# Designing a minibinder against the BppU N-terminal domain-containing protein from Acinetobacter

Target: MNLTIKTGNDFALLFIVRDADTREPLTLTDNMLFTAKIADASGKEIAVCDVTICDQTAIKGGVLLEVDKSITADWKVGKARTDVRLEIDGTVKNSNTISFTIEKSIS

Starting binder: SKSTETVNLAGLDLSKDGIIYPIVPLPDSNGKLVEIVVAVTYDGDNVDVEAIDRDNVEVEYDDKDKTVTVTLND

Predicted complex (target, then binder):
Amino acid sequence: MNLTIKTGNDFALLFIVRDADTREPLTLTDNMLFTAKIADASGKEIAVCDVTICDQTAIKGGVLLEVDKSITADWKVGKARTDVRLEIDGTVKNSNTISFTIEKSIS
Amino acid sequence: SKSTETVNLAGLDLSKDGIIYPIVPLPDSNGKLVEIVVAVTYDGDNVDVEAIDRDNVEVEYDDKDKTVTVTLND
């Protein structure tokens, strides 16, 4: 996978949380705490994502990760990684890691 | 093998220029989940969809239902 993100653009990833065994989307609830950050190739945090639980009647299991363009405008060219951390009742789970390349916008 | 998944975008605001990247896991011919990244580009009038870095994936957008359908042909 070779996802490329331009600096200065708003950044959004949409994850669907699923049961590991059945693969069916799970209905998300208020007691689920989602956090996400983005790190560069050296492991340095370059953003904390705004995380939104989507409308579950429309997008069951949907979690939207966003980083505002004002933050991405300062990003350096290079590789970056992100995942989503879920905490529920003291149990912590992380999503698979998504990797992408940051490129400088021309415009 | 052929596997298909649908992502509903109806709860998202696509009225302004932007791009959103749905992450869609689909089983390959061995039953292993491959995470397919879709670029959903929108400009208020149109929505365009494309699978990132894969030639064996078909994507289709239905504006009536606000859904993206992703098919992996492995």

All structures and binding effects here are computed predictions, not measurements.

## I20P, P22V, P27F and D53H

The starting binder is our first reference. Its I20 rests on target A12, P22 meets L14, P27 grazes R23, and D53 hydrogen-bonds to the backbone of N2. Do I20P, P22V, P27F and D53H weaken binding?

Prediction: Yes, they do. V22 still meets target L14, but P20 hardly reaches A12, and F27 and H53 find no stable partner. Proline lacks a backbone NH and may disturb the binder strand that pairs with the target.

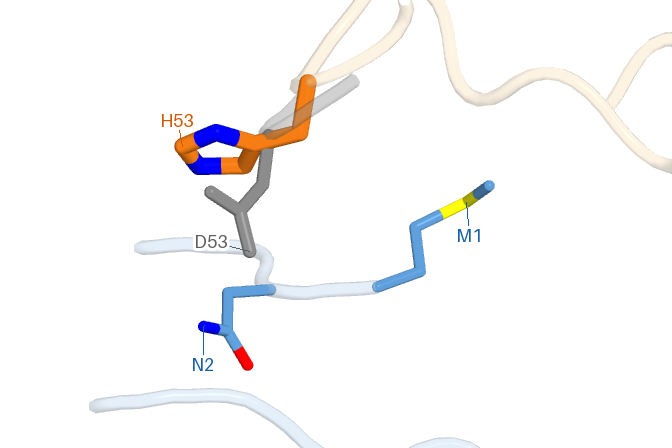
D53H near target M1 and N2, with the old side chain gray, the new one orange and target residues blue. The close-ups each come from a single predicted structure, whose polar contacts are dashed; the text follows the consensus of the predictions, so the two can differ.

## I23L, L33A, E35M and I52T

Binder I23 lies against target F15 and I98, L33 against R23, and I52 against L3, while E35 hydrogen-bonds to N96. Before we order I23L, L33A, E35M and I52T, do they hurt binding?

Prediction: Yes, binding suffers badly. L23 keeps its partners and adds target L13, but M35 trades N96 for I98, and A33 and T52 lose touch. Shrinking two hydrophobic side chains while giving up a hydrogen bond may explain the drop.

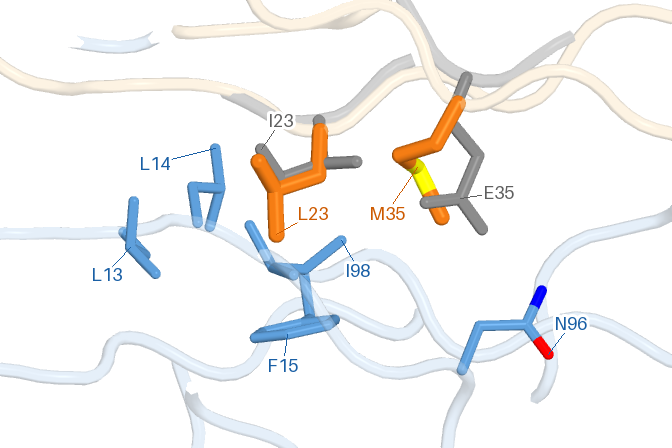
I23L and E35M with target L13, L14, F15, N96 and I98.

## Y21F and E35M

Binder Y21 nestles among target L3, I5 and L13, and its backbone pairs with A12 and L14. E35 bonds to target N96. What is the net effect of Y21F and E35M?

Prediction: A net loss in binding. F21 keeps the packing but loses the backbone bond to target A12, and M35 touches N96 and I98 without hydrogen bonding. The added nonpolar contact apparently cannot replace those polar interactions.

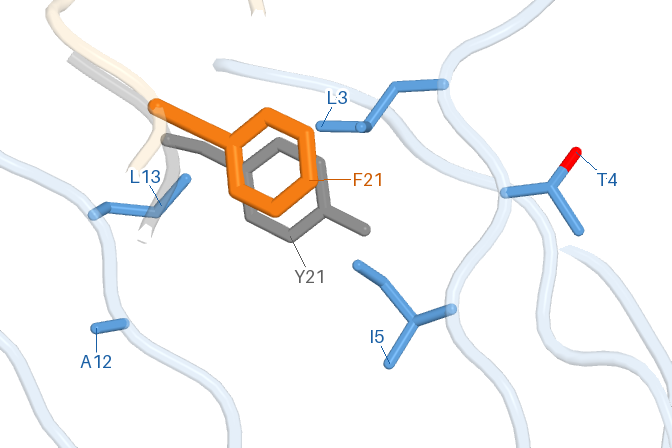
Y21F among target L3, T4, I5, A12 and L13.

## Y21F and I52V

Binder Y21 and I52 both lean on target L3. Does pairing Y21F with I52V weaken binding?

Prediction: Yes, it does. F21 keeps its backbone bonds and adds target F11, and V52 still reaches L3, so the contacts do not explain the loss. Both Y21F variants do worse, hinting that the hydroxyl matters, though neither isolates it.

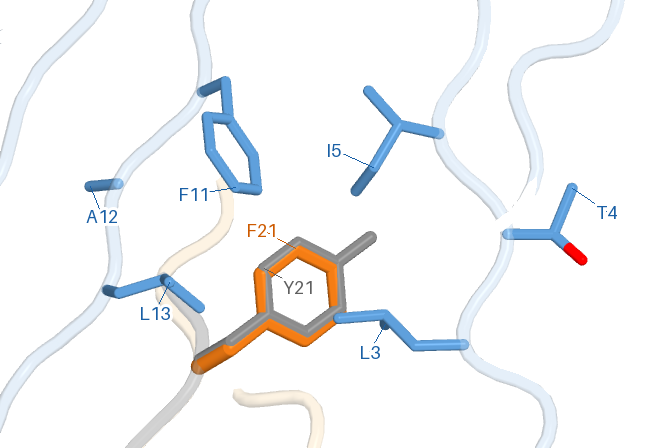
Y21F with target L3, T4, I5, F11, A12 and L13.

## N8F, I20A, P22V and E35Y

Binder N8 hydrogen-bonds to the backbone of target A58, while I20, P22 and E35 contact A12, L14 and N96. Would ordering N8F, I20A, P22V and E35Y cost us binding?

Prediction: Yes, heavily. No reliable bound structure emerges, so there are no new contacts to inspect. Phenylalanine cannot make asparagine's side-chain hydrogen bond, and alanine offers less packing surface than isoleucine. Either could contribute.

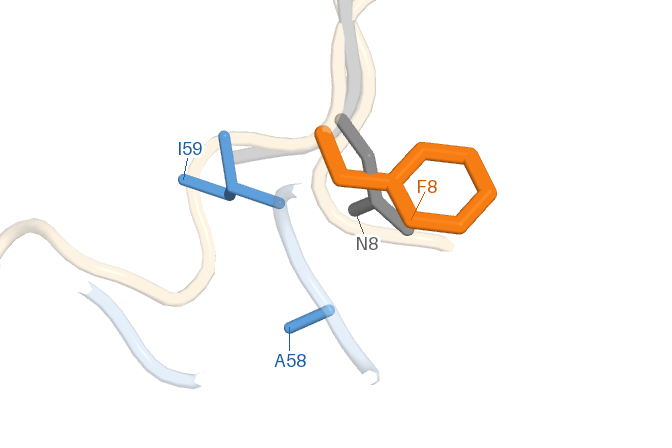
N8F beside target A58 and I59.

## P27Y and E35A

Binder P27 only brushes target R23, whereas E35 both touches and hydrogen-bonds to N96. Where do P27Y and E35A leave binding overall?

Prediction: At a large net loss, with the binder's placement uncertain. Alanine removes the group that bonds to target N96, and replacing proline may loosen the binder's local shape.

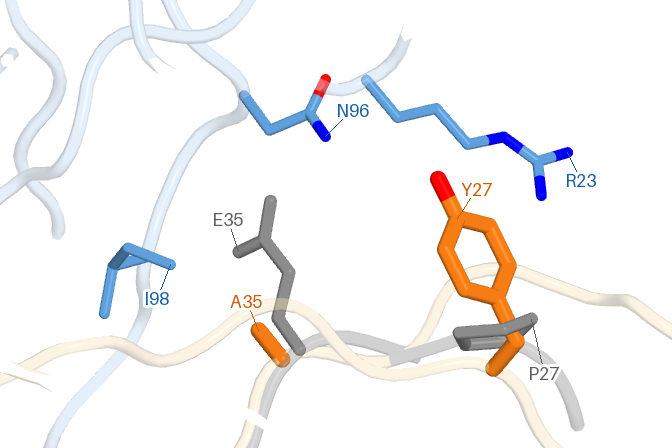
E35A and P27Y near target R23, N96 and I98.

## E5M and V37E

Binder E5 forms a salt bridge with target R18, and V37 sits against M1 and L3. Do E5M and V37E weaken binding?

Prediction: Yes, sharply, and no convincing complex forms. Methionine offers target R18 no polar partner, while glutamate brings a charge to a hydrophobic patch. Both are plausible mismatches.

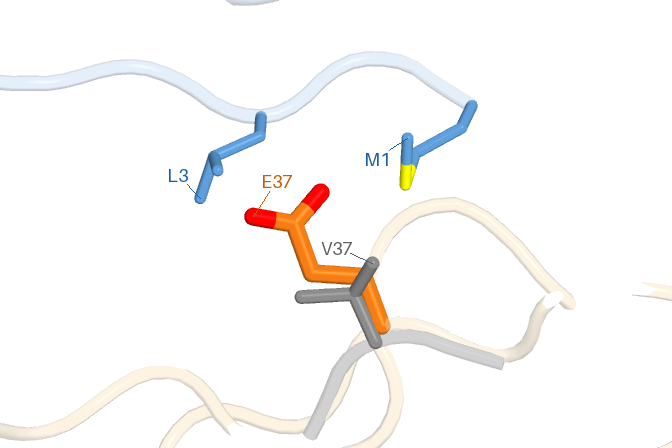
V37E beside target M1 and L3, with the variant overlaid on the reference pose.

## N8M, I23L, L33A and D53S

Binder N8 and D53 bond to the target backbone at A58 and N2. I23 contacts target F15 and I98, and L33 contacts R23. Before N8M, I23L, L33A and D53S go on the order sheet, do they hurt?

Prediction: Yes, severely, leaving no dependable binding pose. I23L and L33A now share two poor variants, which casts suspicion on the pair without separating them.

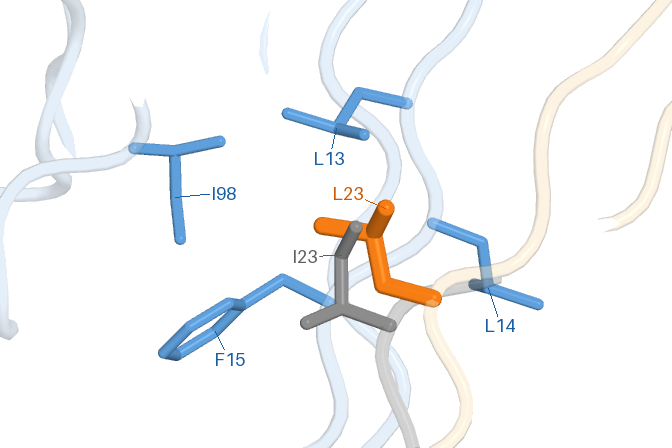
I23L near target L13, L14, F15 and I98.

## V7K and N8M

Binder V7 just reaches target L14, and N8 bonds to A58. What is the net effect of V7K and N8M?

Prediction: A large loss, with no settled position on the target. Lysine probably suits the nonpolar surroundings poorly, and methionine gives up the side-chain hydrogen bond.

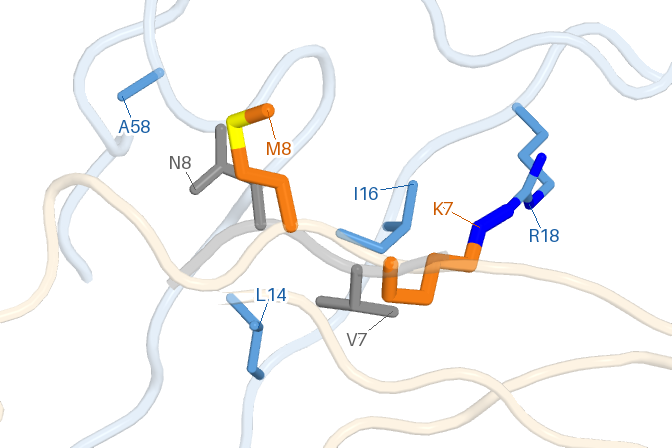
N8M and V7K near target L14, I16, R18 and A58.

## I20G and P22W

Binder I20 and P22 cover target A12 and L14. Do I20G and P22W weaken binding?

Prediction: Yes, greatly, and the complex is too uncertain to read. Glycine removes packing and makes a strand more flexible, while tryptophan may be too bulky here.

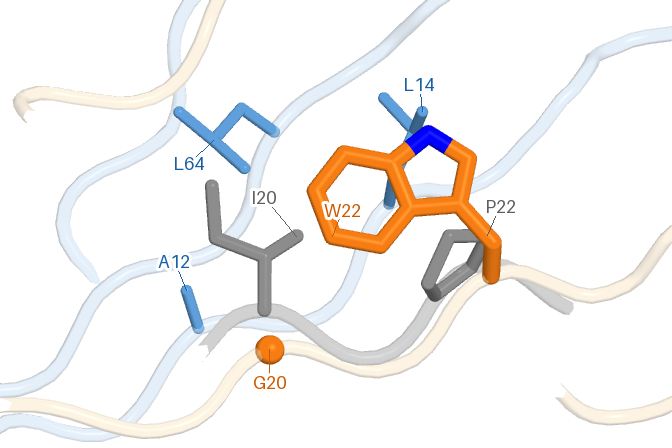
I20G and P22W near target A12, L14 and L64.

## E5Q, I20L, P22L and D63K

Binder E5 pairs with target R18, I20 contacts A12, and P22 contacts L14. D63 sits in a loop with no lasting target contact. Would we harm binding by ordering E5Q, I20L, P22L and D63K?

Prediction: No, they help a great deal, and this variant becomes the reference. Q5 hydrogen-bonds to target R18, L20 covers A12 and L13, L22 stays on L14, and K63 remains uninvolved. Binder I23 and P25 gain backbone bonds to target I16 and R18, and Y21 bonds to the backbone of T4, though a few packing contacts disappear.

Replacing proline restores a backbone NH and may let the strands pair further. P22V appeared in losing variants, however, so leucine itself or the accompanying mutations may matter too.

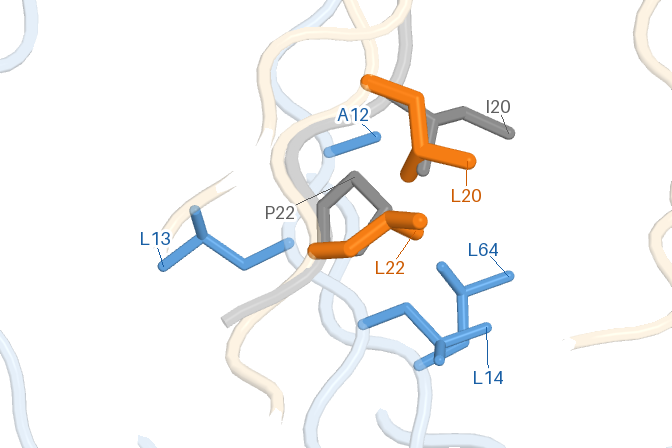
I20L and P22L with target A12, L13, L14 and L64.

## V7I and G11A

In the new reference, binder V7 touches target I59, and G11 has no regular partner. What do V7I and G11A do to binding on balance?

Prediction: They bring a net gain, and both carry forward. I7 spans target L14, I16 and I59, and A11 also meets I59. Each mutation adds just one carbon, apparently filling space along a hydrophobic surface.

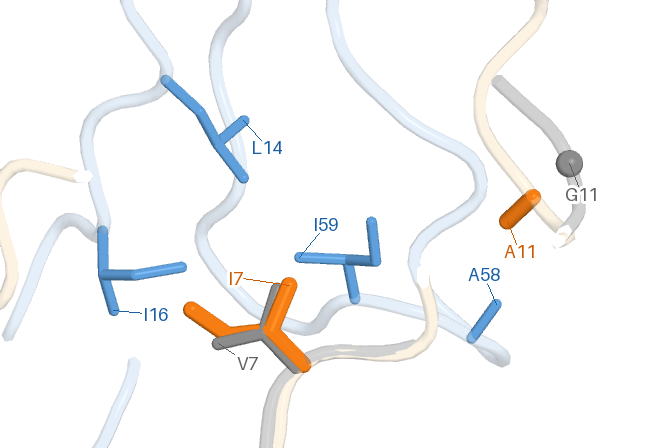
V7I and G11A with target L14, I16, A58 and I59.

## N8V, Y21L, I23F and P27E

Binder Y21 and I23 pair with the target strand from A12 to I16, with side chains against L3, I5, F15 and I98. N8 touches target A58, and P27 skims R18. Do N8V, Y21L, I23F and P27E weaken binding?

Prediction: Yes, drastically, with no trustworthy pose. Losing the ring and hydroxyl at binder position 21 while enlarging position 23 may spoil the central fit.

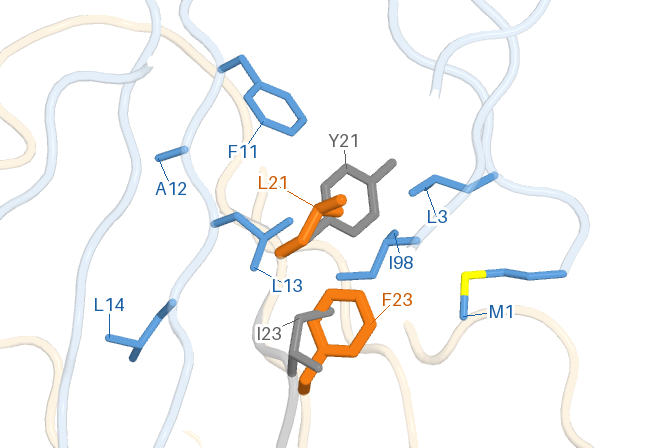
Y21L and I23F near target M1, L3, F11, A12, L13, L14 and I98.

## Q5F, I7T, I23A and P25L

Binder Q5 bonds to target R18, I7 covers L14, I16 and I59, I23 meets F15 and I98, and P25 rests on I16 and R18. Before ordering, should we expect Q5F, I7T, I23A and P25L to hurt?

Prediction: Yes, binding suffers greatly. F5 contacts target I16 instead of R18, and T7 and L25 make only glancing contacts. A23 loses target I98, and the backbone bonds to I16 and R18 vanish. Thinner packing and shorter strand pairing probably both contribute.

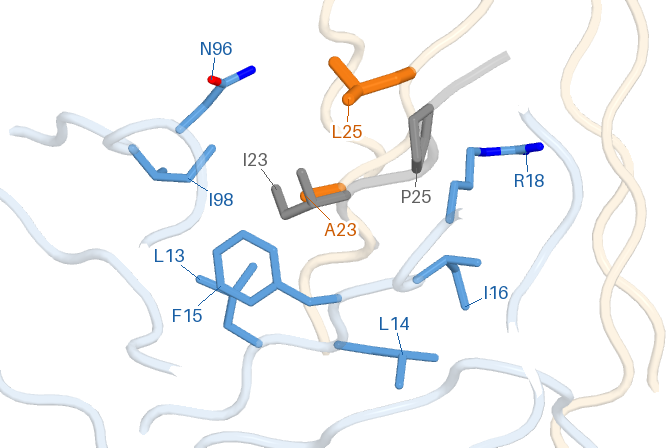
I23A and P25L with target L13, L14, F15, I16, R18, N96 and I98.

## D13K and D53N

Binder D13 makes no consistent target contact, and D53 bonds to the backbone of target N2. What is the net effect of D13K and D53N?

Prediction: A net gain, making this the new reference. N53 and binder I52 now rest on target M1, while K13 has no steady partner. The N2 bond thus looks dispensable. Removing two negative charges may also suit this acidic target, but neither mutation is tested alone.

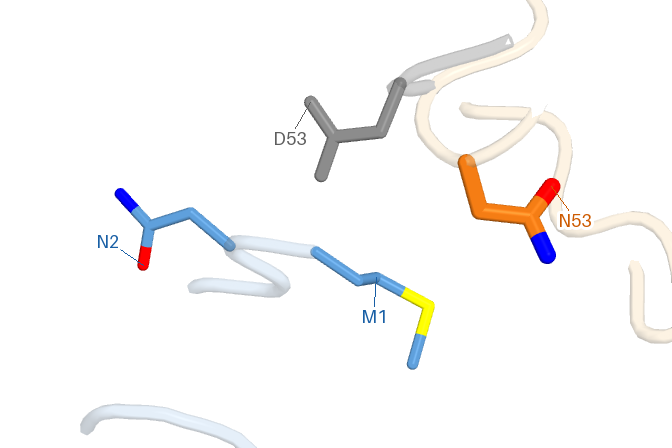
D53N beside target M1 and N2.

## I19Q, L20E, I23Q and L26I

Binder L20 covers target A12 and L13, and I23 contacts L13, F15 and I98. I19 and L26 lightly touch target A12 and R18. Do I19Q, L20E, I23Q and L26I weaken binding?

Prediction: Yes, by a wide margin, and no clear pose survives. Burying charged or polar groups against this hydrophobic strand is the likely cost.

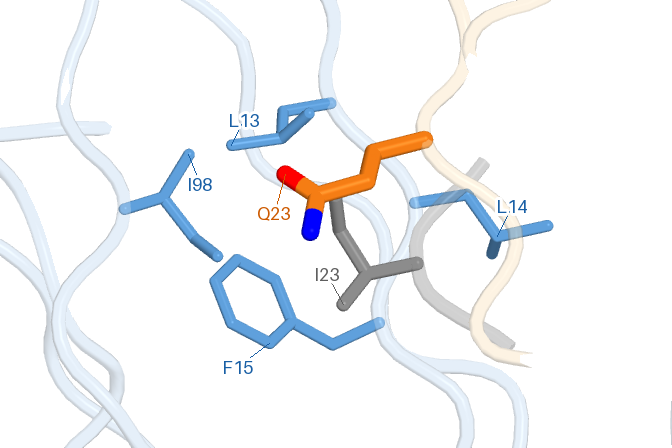
I23Q near target L13, L14, F15 and I98.

## T4S, L22W, V24A and E35R

Binder L22 lies on target L14 and E35 on N96, while T4 and V24 graze R18 and I16. If we order T4S, L22W, V24A and E35R, does binding suffer?

Prediction: Yes, substantially, and the binder cannot be placed reliably. Tryptophan again may crowd binder position 22, while arginine reverses the charge beside target N96.

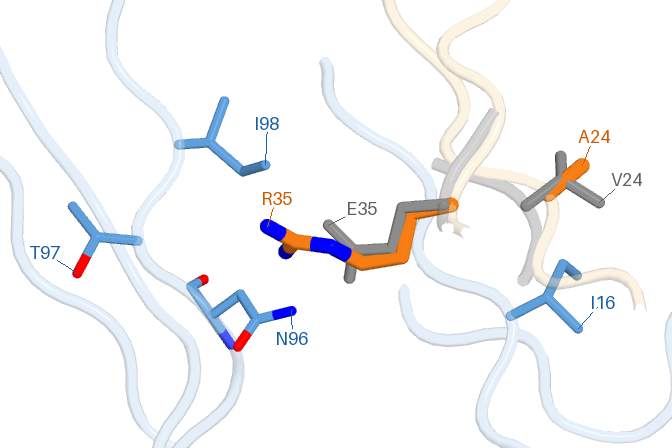
E35R and V24A near target I16, N96, T97 and I98, overlaid on the reference pose.

## The best design

The best design carries E5Q, V7I, G11A, D13K, I20L, P22L, D53N and D63K. It is predicted to bind far better than the start, through a confidently modelled interface.

Final binder: SKSTQTINLAALKLSKDGILYLIVPLPDSNGKLVEIVVAVTYDGDNVDVEAINRDNVEVEYDKKDKTVTVTLND

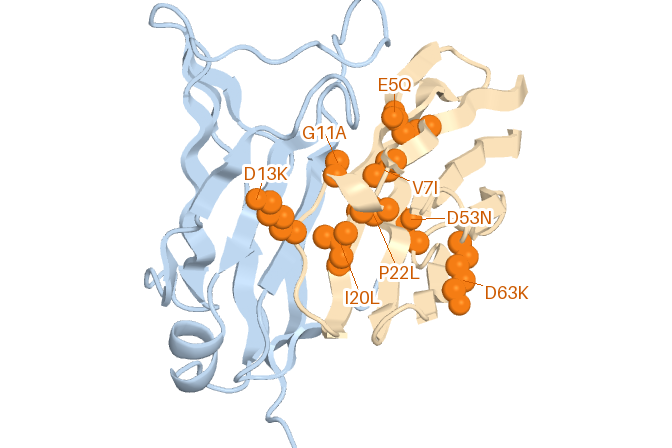
The final complex, with the target pale blue, the binder pale orange and mutated side chains as orange spheres.

## What this target wants

The predictions favor a binder strand whose backbone pairs along target A12 to R18, using binder Y21, I23 and P25. Its side chains should be hydrophobic and well fitted: leucines at 20 and 22 against target A12, L13 and L14, tyrosine at 21 by L3 and T4, and isoleucine at 23 against L13, F15 and I98.

Around that core, they favor binder I7, A11 and L12 on target I59, a polar Q5 facing R18, L33 along R18 and R23, and E35 by N96. Binder V37, I52 and a neutral N53 cover target M1.

They argue against proline or very small residues at binder position 20, tryptophan at 22, charges on the hydrophobic patches, and replacing N8, Y21, I23 or E35. Since every variant combines mutations, these preferences remain inferences about individual positions.